# Reshaping a minibinder against ribosome-binding factor A

The target is bacterial ribosome-binding factor A: MSRQDKVAEAIRQEVSIIIHDKLKDPRVGFVTITNVEITHDLRFAKIFFSVLGNEEAYTKTKLALDSSLGFIRKLTAQRLNLRFAPEIAFYEDRSSEYSVRIEEILNQIKEHNEQDEPKKSRRSDKKT

The starting design is a 71-residue minibinder: NKALSELEDAARSLAALMRRGAISKLDSRLTLNRIRRKAREGYRETKDKEVKRGYRKLFRKLRALEEKINQ

A model of the two together, with the target as the first chain:
């Protein structure tokens, strides 16, 4: 495992923890860090994230992460004991096949349940 | 209550990702822990008994998800 790969994985784990434990901005949705790409000189990291939710959740989360870049950079460098804090940038992972497939499956379950007799609606209809 | 409803939606989405194998164990734990933490805060802040009951139901679902992560 290269040093570049080790640092990228370490950044992925620490940024995930910082977002969940230290970021208090209410605009932050439920974030998953899906990938980290770092330059070979370790000076710049692209951090890819997805959000559980709709388009508004992505937009609000992106704004919150961007406004917290300095805080996240500084704390990540401290926790990893890095001599230089890498510049970081957050990128949405909306084209992730996982996010799209989850939405498709949820839609299929919803359609199946509606055909299959949604109990709450049918109970109301059975009154004389 | 909006706060409870959003946490319920997040827990449902996490469960779906876990069933598909579309999320790592680390990310599942972090997401679960954040949902639980926000749920604890919401539980402590609300005085509505019906909303508190909803949070207790959510806590049971979160415990079930945690057991699946630890398998």
């Amino acid at each position: 495992m290269s040093r570049q790969d080790k640092v990228a994985e370490a950044i992925r784990q620490e940024v995930s923890i910082i977002i969940h434990d230290k970021l208090k901005d209410p605009r932050v949705g439920f974030v998953t860090i899906t990938n980290v790409e770092i330059t070979h000189d370790l000076r710049f990291a692209k951090i890819f994230f997805s959000v559980l939710g709709n388009e508004e959740a992505y937009t609000k989360t992106k704004l919150a992460l961007d406004s917290s870049l300095g805080f996240i950079r500084k704390l990540t460098a401290q926790r990893l004991n890095l001599r230089f804090a890498p510049e970081i940038a957050f990128y949405e992972d909306r084209s992730s096949e996982y996010s799209v497939r989850i939405e498709e499956i949820l839609n299929q379950i919803k359609e199946h349940n509606e055909q299959d007799e949604p109990k709450k609606s049918r109970r109301s209809d059975k009154k004389t | 209550n909006k706060a409870l409803s959003e946490l319920e939606d997040a827990a449902r989405s996490l469960a779906a990702l876990m069933r598909r194998g579309a999320i790592s164990k680390l990310d599942s734990r972090l997401t679960l822990n954040r949902i639980r933490r926000k749920a604890r805060e919401g539980y402590r802040e609300t005085k509505d008994k019906e909303v508190k009951r909803g949070y207790r139901k959510l806590f049971r679902k979160l415990r079930a998800l945690e057991e699946k992560i630890n398998q």

The site centres on the target's F30, a loop residue surrounded by the binder's L7, A10, T31, R34, I35 and K38. The binder's second helix also runs along a target helix bearing R12, Q13, S16, I17 and H20, while its first helix reaches the target's L52.

All structures and outcomes here are computed predictions rather than measurements. Each step alters the best design so far, called the template, and is compared with it.

## Step 1: A22F, L26Y and R34L

The binder's A22 sits in a loop with no lasting target contact. On the second helix, L26 touches target Q13, while R34 lies against target H20, V28 and F30 and hydrogen-bonds to the backbone of V28 and G29.

This form is predicted to perform worse than the template. It cannot be placed reliably on the target. Losing the arginine's hydrogen bonds may contribute, but the three changes cannot be separated.

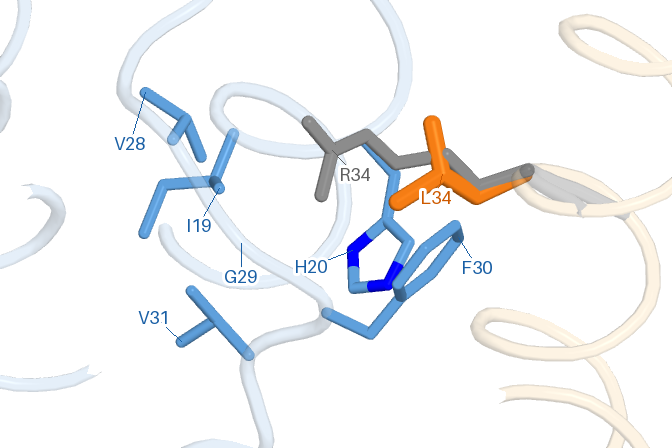
R34L overlaid on the earlier pose near target H20, V28, G29 and F30, with the old side chain gray, the new one orange and target residues blue. Only one of the repeated predictions is pictured each time, with dashes for its possible hydrogen bonds; the text follows the consensus of the predictions, so the two can differ.

## Step 2: I35M

I35, on the binder's second helix, rests against target F30. Predicted affinity improves with methionine, and I35M enters the template. M35 touches the same ring, so its flexible, unbranched chain probably just fits there better.

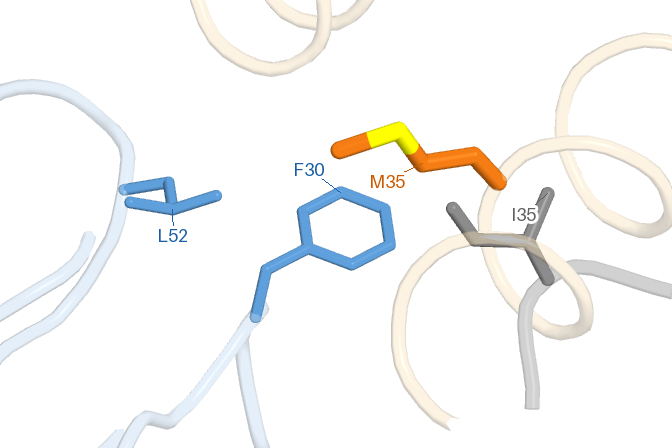
I35M beside target F30 and L52.

## Step 3: A16M

On the binder's first helix, A16 grazes target V100 and E103. The computed effect is inconsequential, and the template stays. M16 leans on V100, but that contact seems to add little.

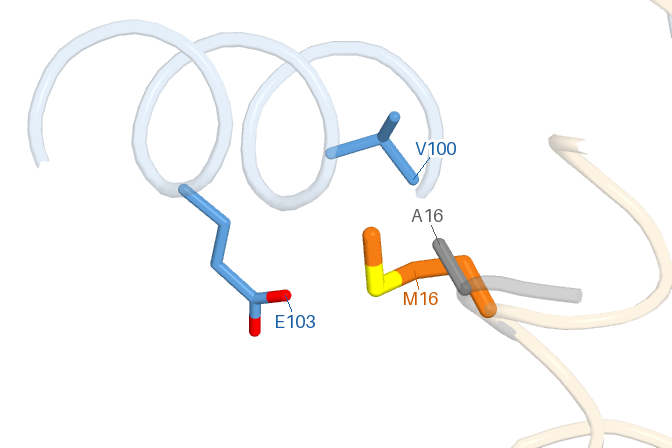
A16M beside target V100 and E103.

## Step 4: L30F

The binder's L30, on the second helix, nestles against target S16, I17 and H20. The phenylalanine form is predicted to perform far worse and is dropped. No dependable binding arrangement emerges, suggesting that the space suits leucine better than a larger, rigid ring.

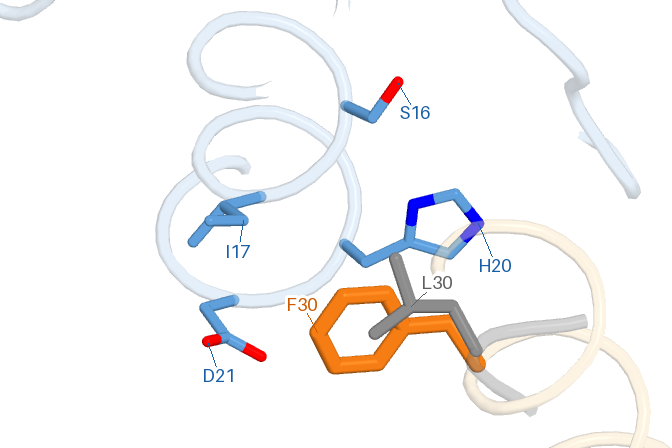
L30F with target S16, I17, H20 and D21.

## Step 5: A16M, R20A and R34K

On the binder's first helix, A16 skims target V100 and E103, and R20 forms a salt bridge with E103. Binder R34 contacts target H20 and F30 and bonds to the backbone of V28 and G29.

In silico, affinity improves, and all three changes are kept. M16 now meets target E103 and E104, and A20 touches E103 without the salt bridge. K34 retains the backbone bonds and the F30 contact. Since A16M alone made no difference, the gain probably involves the other changes or the combination.

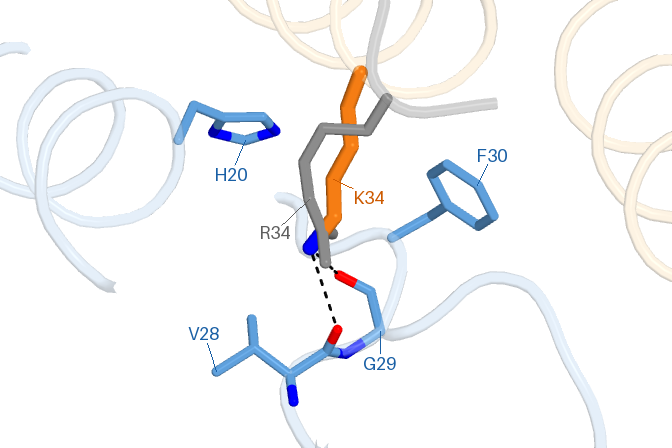
R34K with target H20, V28, G29 and F30.

## Step 6: A10L, L14F and R37H

On the first helix, binder A10 touches target F30 and L14 brushes target L52. On the second, R37 just reaches target H20.

The computed verdict is detrimental, so the template stands. L10 contacts F30 and L52, F14 stays marginal, and H37 has no stable partner. The binder also shifts, moving its M16 from target E103 and E104 to I105 and I109. Added bulk may displace the first helix, though no single change can be blamed.

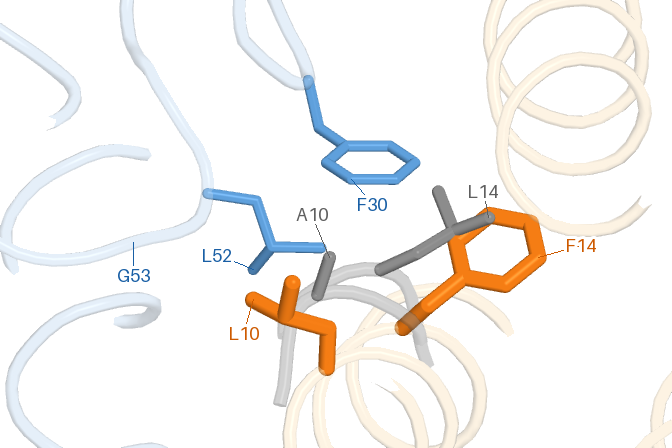
A10L and L14F near target F30, L52 and G53.

## Step 7: M35R

Binder M35 lies against target F30. The arginine form is expected to bind far more weakly than the template and is discarded. Its position on the target is uncertain, plausibly because a charge is costly to bury in this nonpolar contact.

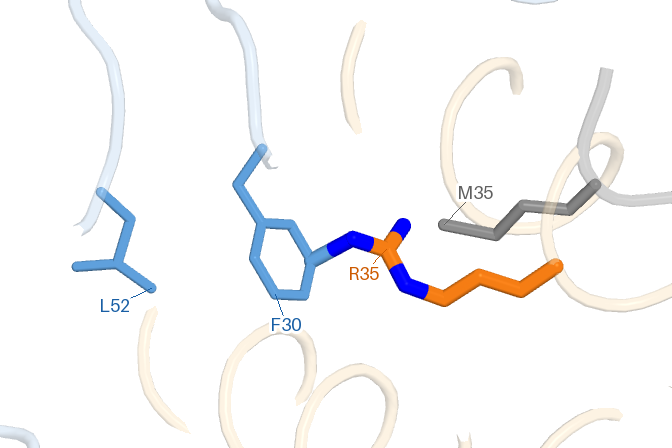
M35R beside target F30 and L52.

## Step 8: K34I

Binder K34 hydrogen-bonds to the target backbone at V28 and G29 and touches F30. Modelled affinity declines steeply with isoleucine, so lysine stays. The variant finds no convincing placement. A short, branched hydrocarbon cannot donate hydrogen bonds to backbone carbonyls, which likely explains part of the loss.

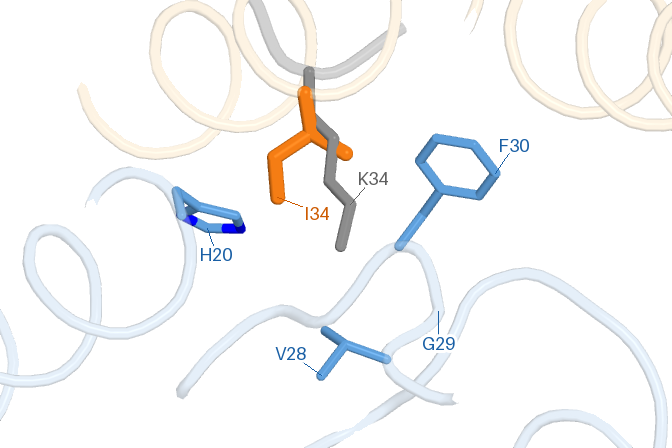
K34I with target H20, V28, G29 and F30.

## Step 9: L26N

L26, early in the binder's second helix, sits against target Q13. The prediction is strongly detrimental, and the change is dropped. The complex is left poorly defined. Asparagine offers less nonpolar surface and favors helices less than leucine, and either could matter.

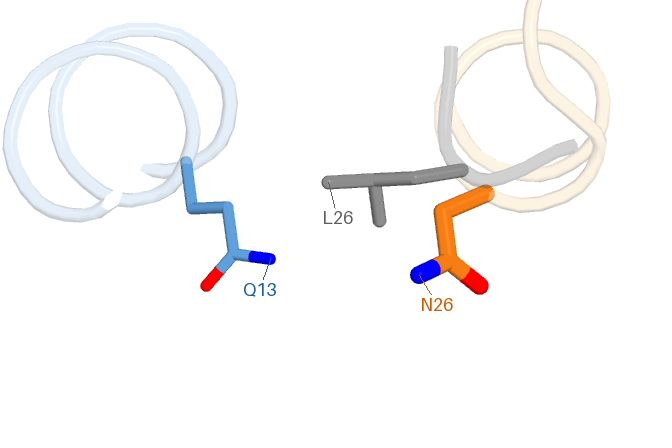
L26N beside target Q13.

## Step 10: K34L

This change again replaces the binder lysine that bonds to target V28 and G29 and touches F30. The leucine form is predicted to perform worse, and the template holds. L34 keeps the F30 contact but loses the hydrogen bonds, pointing to their value. The penalty is milder than with isoleucine, perhaps because leucine sits more easily in a helix.

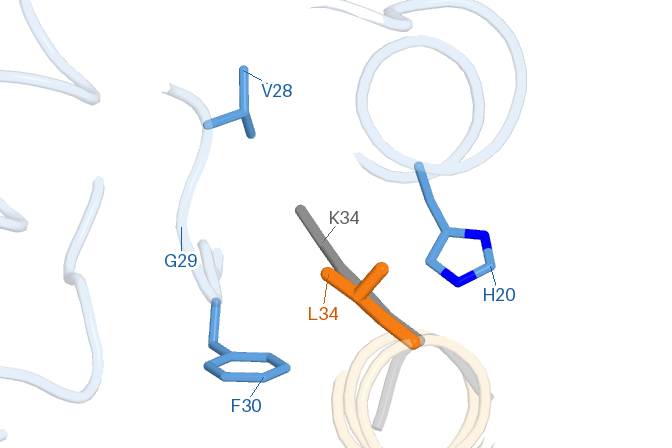
K34L with target H20, V28, G29 and F30.

## Step 11: S13W

On the binder's first helix, S13 touches target V100. With tryptophan, computed affinity is on par with the template, which keeps serine.

W13 spreads across target F30, V31, T32, V51 and L52, and binder D27 gains hydrogen bonds to target T32 and I33. However, binder L17 loses target S96, and binder T31 loses F30. The gains and losses may cancel.

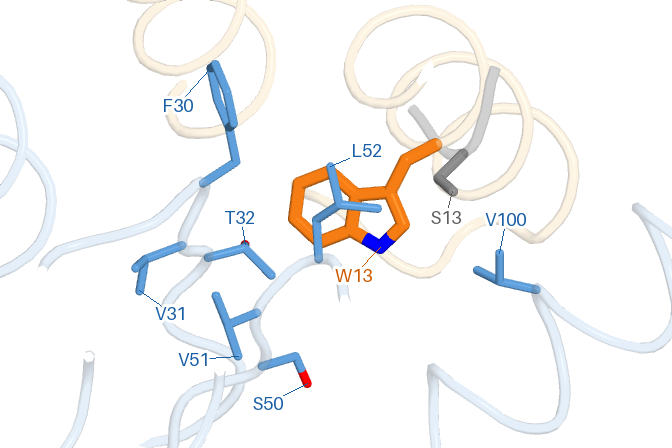
S13W among target F30, V31, T32, V51, L52 and V100.

## Step 12: D27Y

D27, on the binder's second helix, forms a salt bridge with target R12, hydrogen-bonds to S16 and touches T32. The modelled effect is severely detrimental, so aspartate stays. No trustworthy binding mode appears, probably because tyrosine removes the charge and crowds a polar spot.

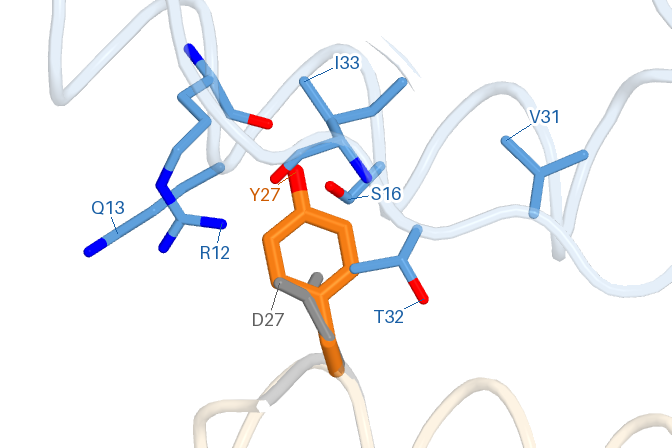
D27Y overlaid on the earlier pose near target R12, S16, T32 and I33.

## Step 13: A10N

Binder A10 contacts target F30 from the first helix. The asparagine form is predicted to perform better and becomes the template. N10 reaches both F30 and L52, which may explain the gain. Leucine reached both in step 6, but its accompanying changes prevent a fair comparison.

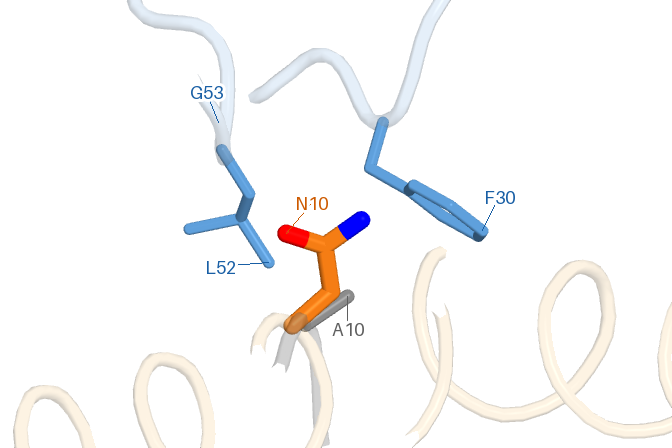
A10N near target F30, L52 and G53.

## Step 14: S24E, D27E and K34R

The binder's loop residue S24 grazes target R12. Its D27 engages target R12, S16 and T32, and its K34 holds the target loop from V28 to F30.

In silico, affinity declines, and none of the changes is kept. E24 rests on R12, E27 keeps aspartate's partners and adds target I33, and R34 retains the backbone bonds while reaching target H20. Binder T31 and R37 also gain hydrogen bonds to H20. These richer contacts do not explain the decline.

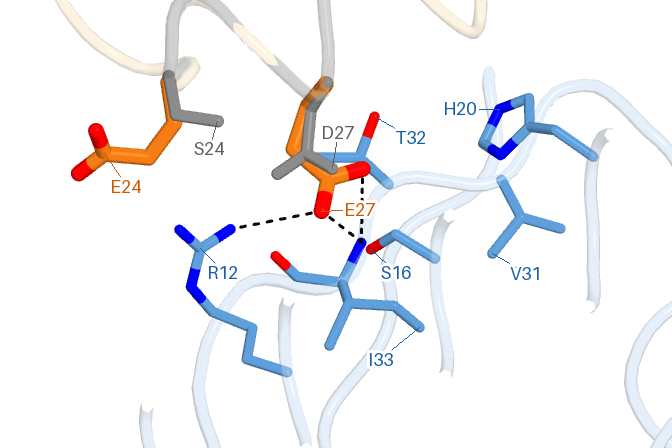
D27E and S24E with target R12, S16, T32 and I33.

## Step 15: L17I, D27S and K38D

Binder L17, on the first helix, touches target S96 and V100. On the second, D27 pairs with target R12 and S16, and K38 flanks target F30.

The computed verdict is detrimental, leaving the template as it is. Binder I17 only brushes target L52, S27 retains just target T32, and D38 hardly reaches F30. Binder K34 also loses its backbone bonds. Any of these losses could contribute.

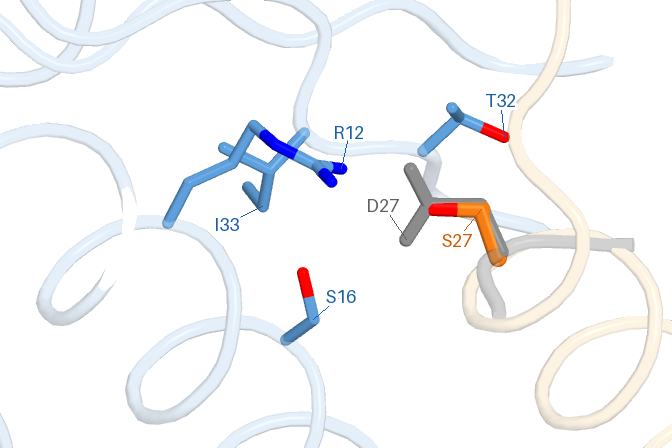
D27S with target R12, S16, T32 and I33.

## Step 16: L30Y

Binder L30 fits against target S16, I17 and H20, and its backbone hydrogen-bonds to H20. The tyrosine form is predicted to perform far worse and is set aside. Y30 still touches I17 and H20 and bonds to target D21, but loses the S16 contact and the H20 bond. As with phenylalanine, the ring seems a poor fit.

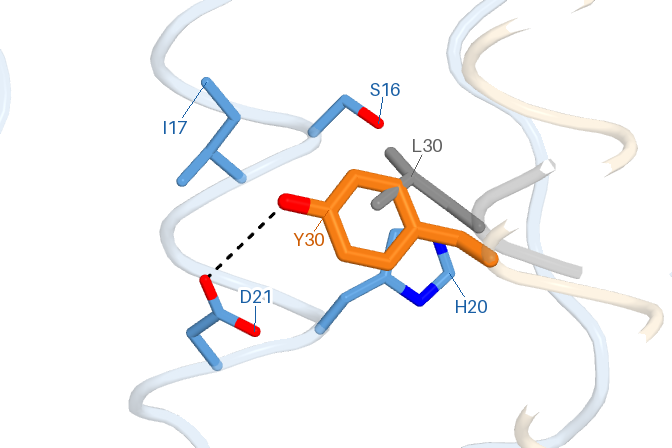
L30Y with target S16, I17, H20 and D21.

## What this target wants

The best design is the template from step 13, carrying A10N, A16M, R20A, R34K and I35M: NKALSELEDNARSLAMLMRAGAISKLDSRLTLNKMRRKAREGYRETKDKEVKRGYRKLFRKLRALEEKINQ

It is predicted to bind far better than the starting design, and its interface is modelled with confidence.

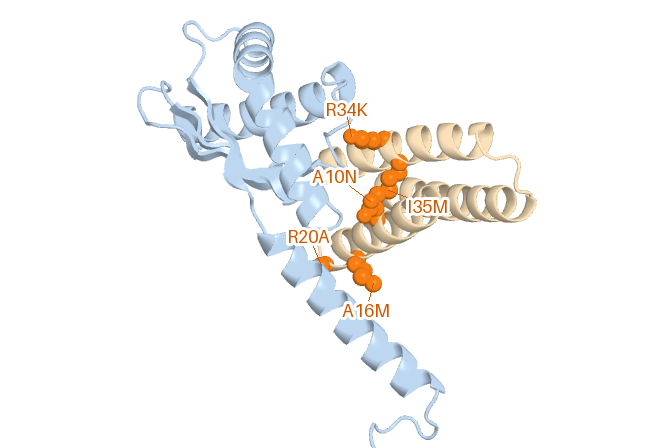
The final complex, with the target pale blue, the binder pale orange and side chains that differ from the start as orange spheres.

The predictions favor a binder that surrounds target F30, here using positions 7, 10, 31, 34, 35 and 38. Methionine at 35 and asparagine at 10 each help on their own. Position 34 does best with a long hydrogen-bond donor, such as lysine, that reaches the target backbone at V28 and G29.

Along the neighboring target helix, they favor leucines at binder positions 26 and 30, and aspartate at 27 facing target R12 and S16. Binder M16, L17 and R19 cover the target helix around V100 and E103, though their individual value is less certain.

The changes to avoid are aromatic rings at binder positions 27 and 30, asparagine at 26, arginine at 35 and purely nonpolar side chains at 34. Extra contacts alone do not reliably raise predicted affinity.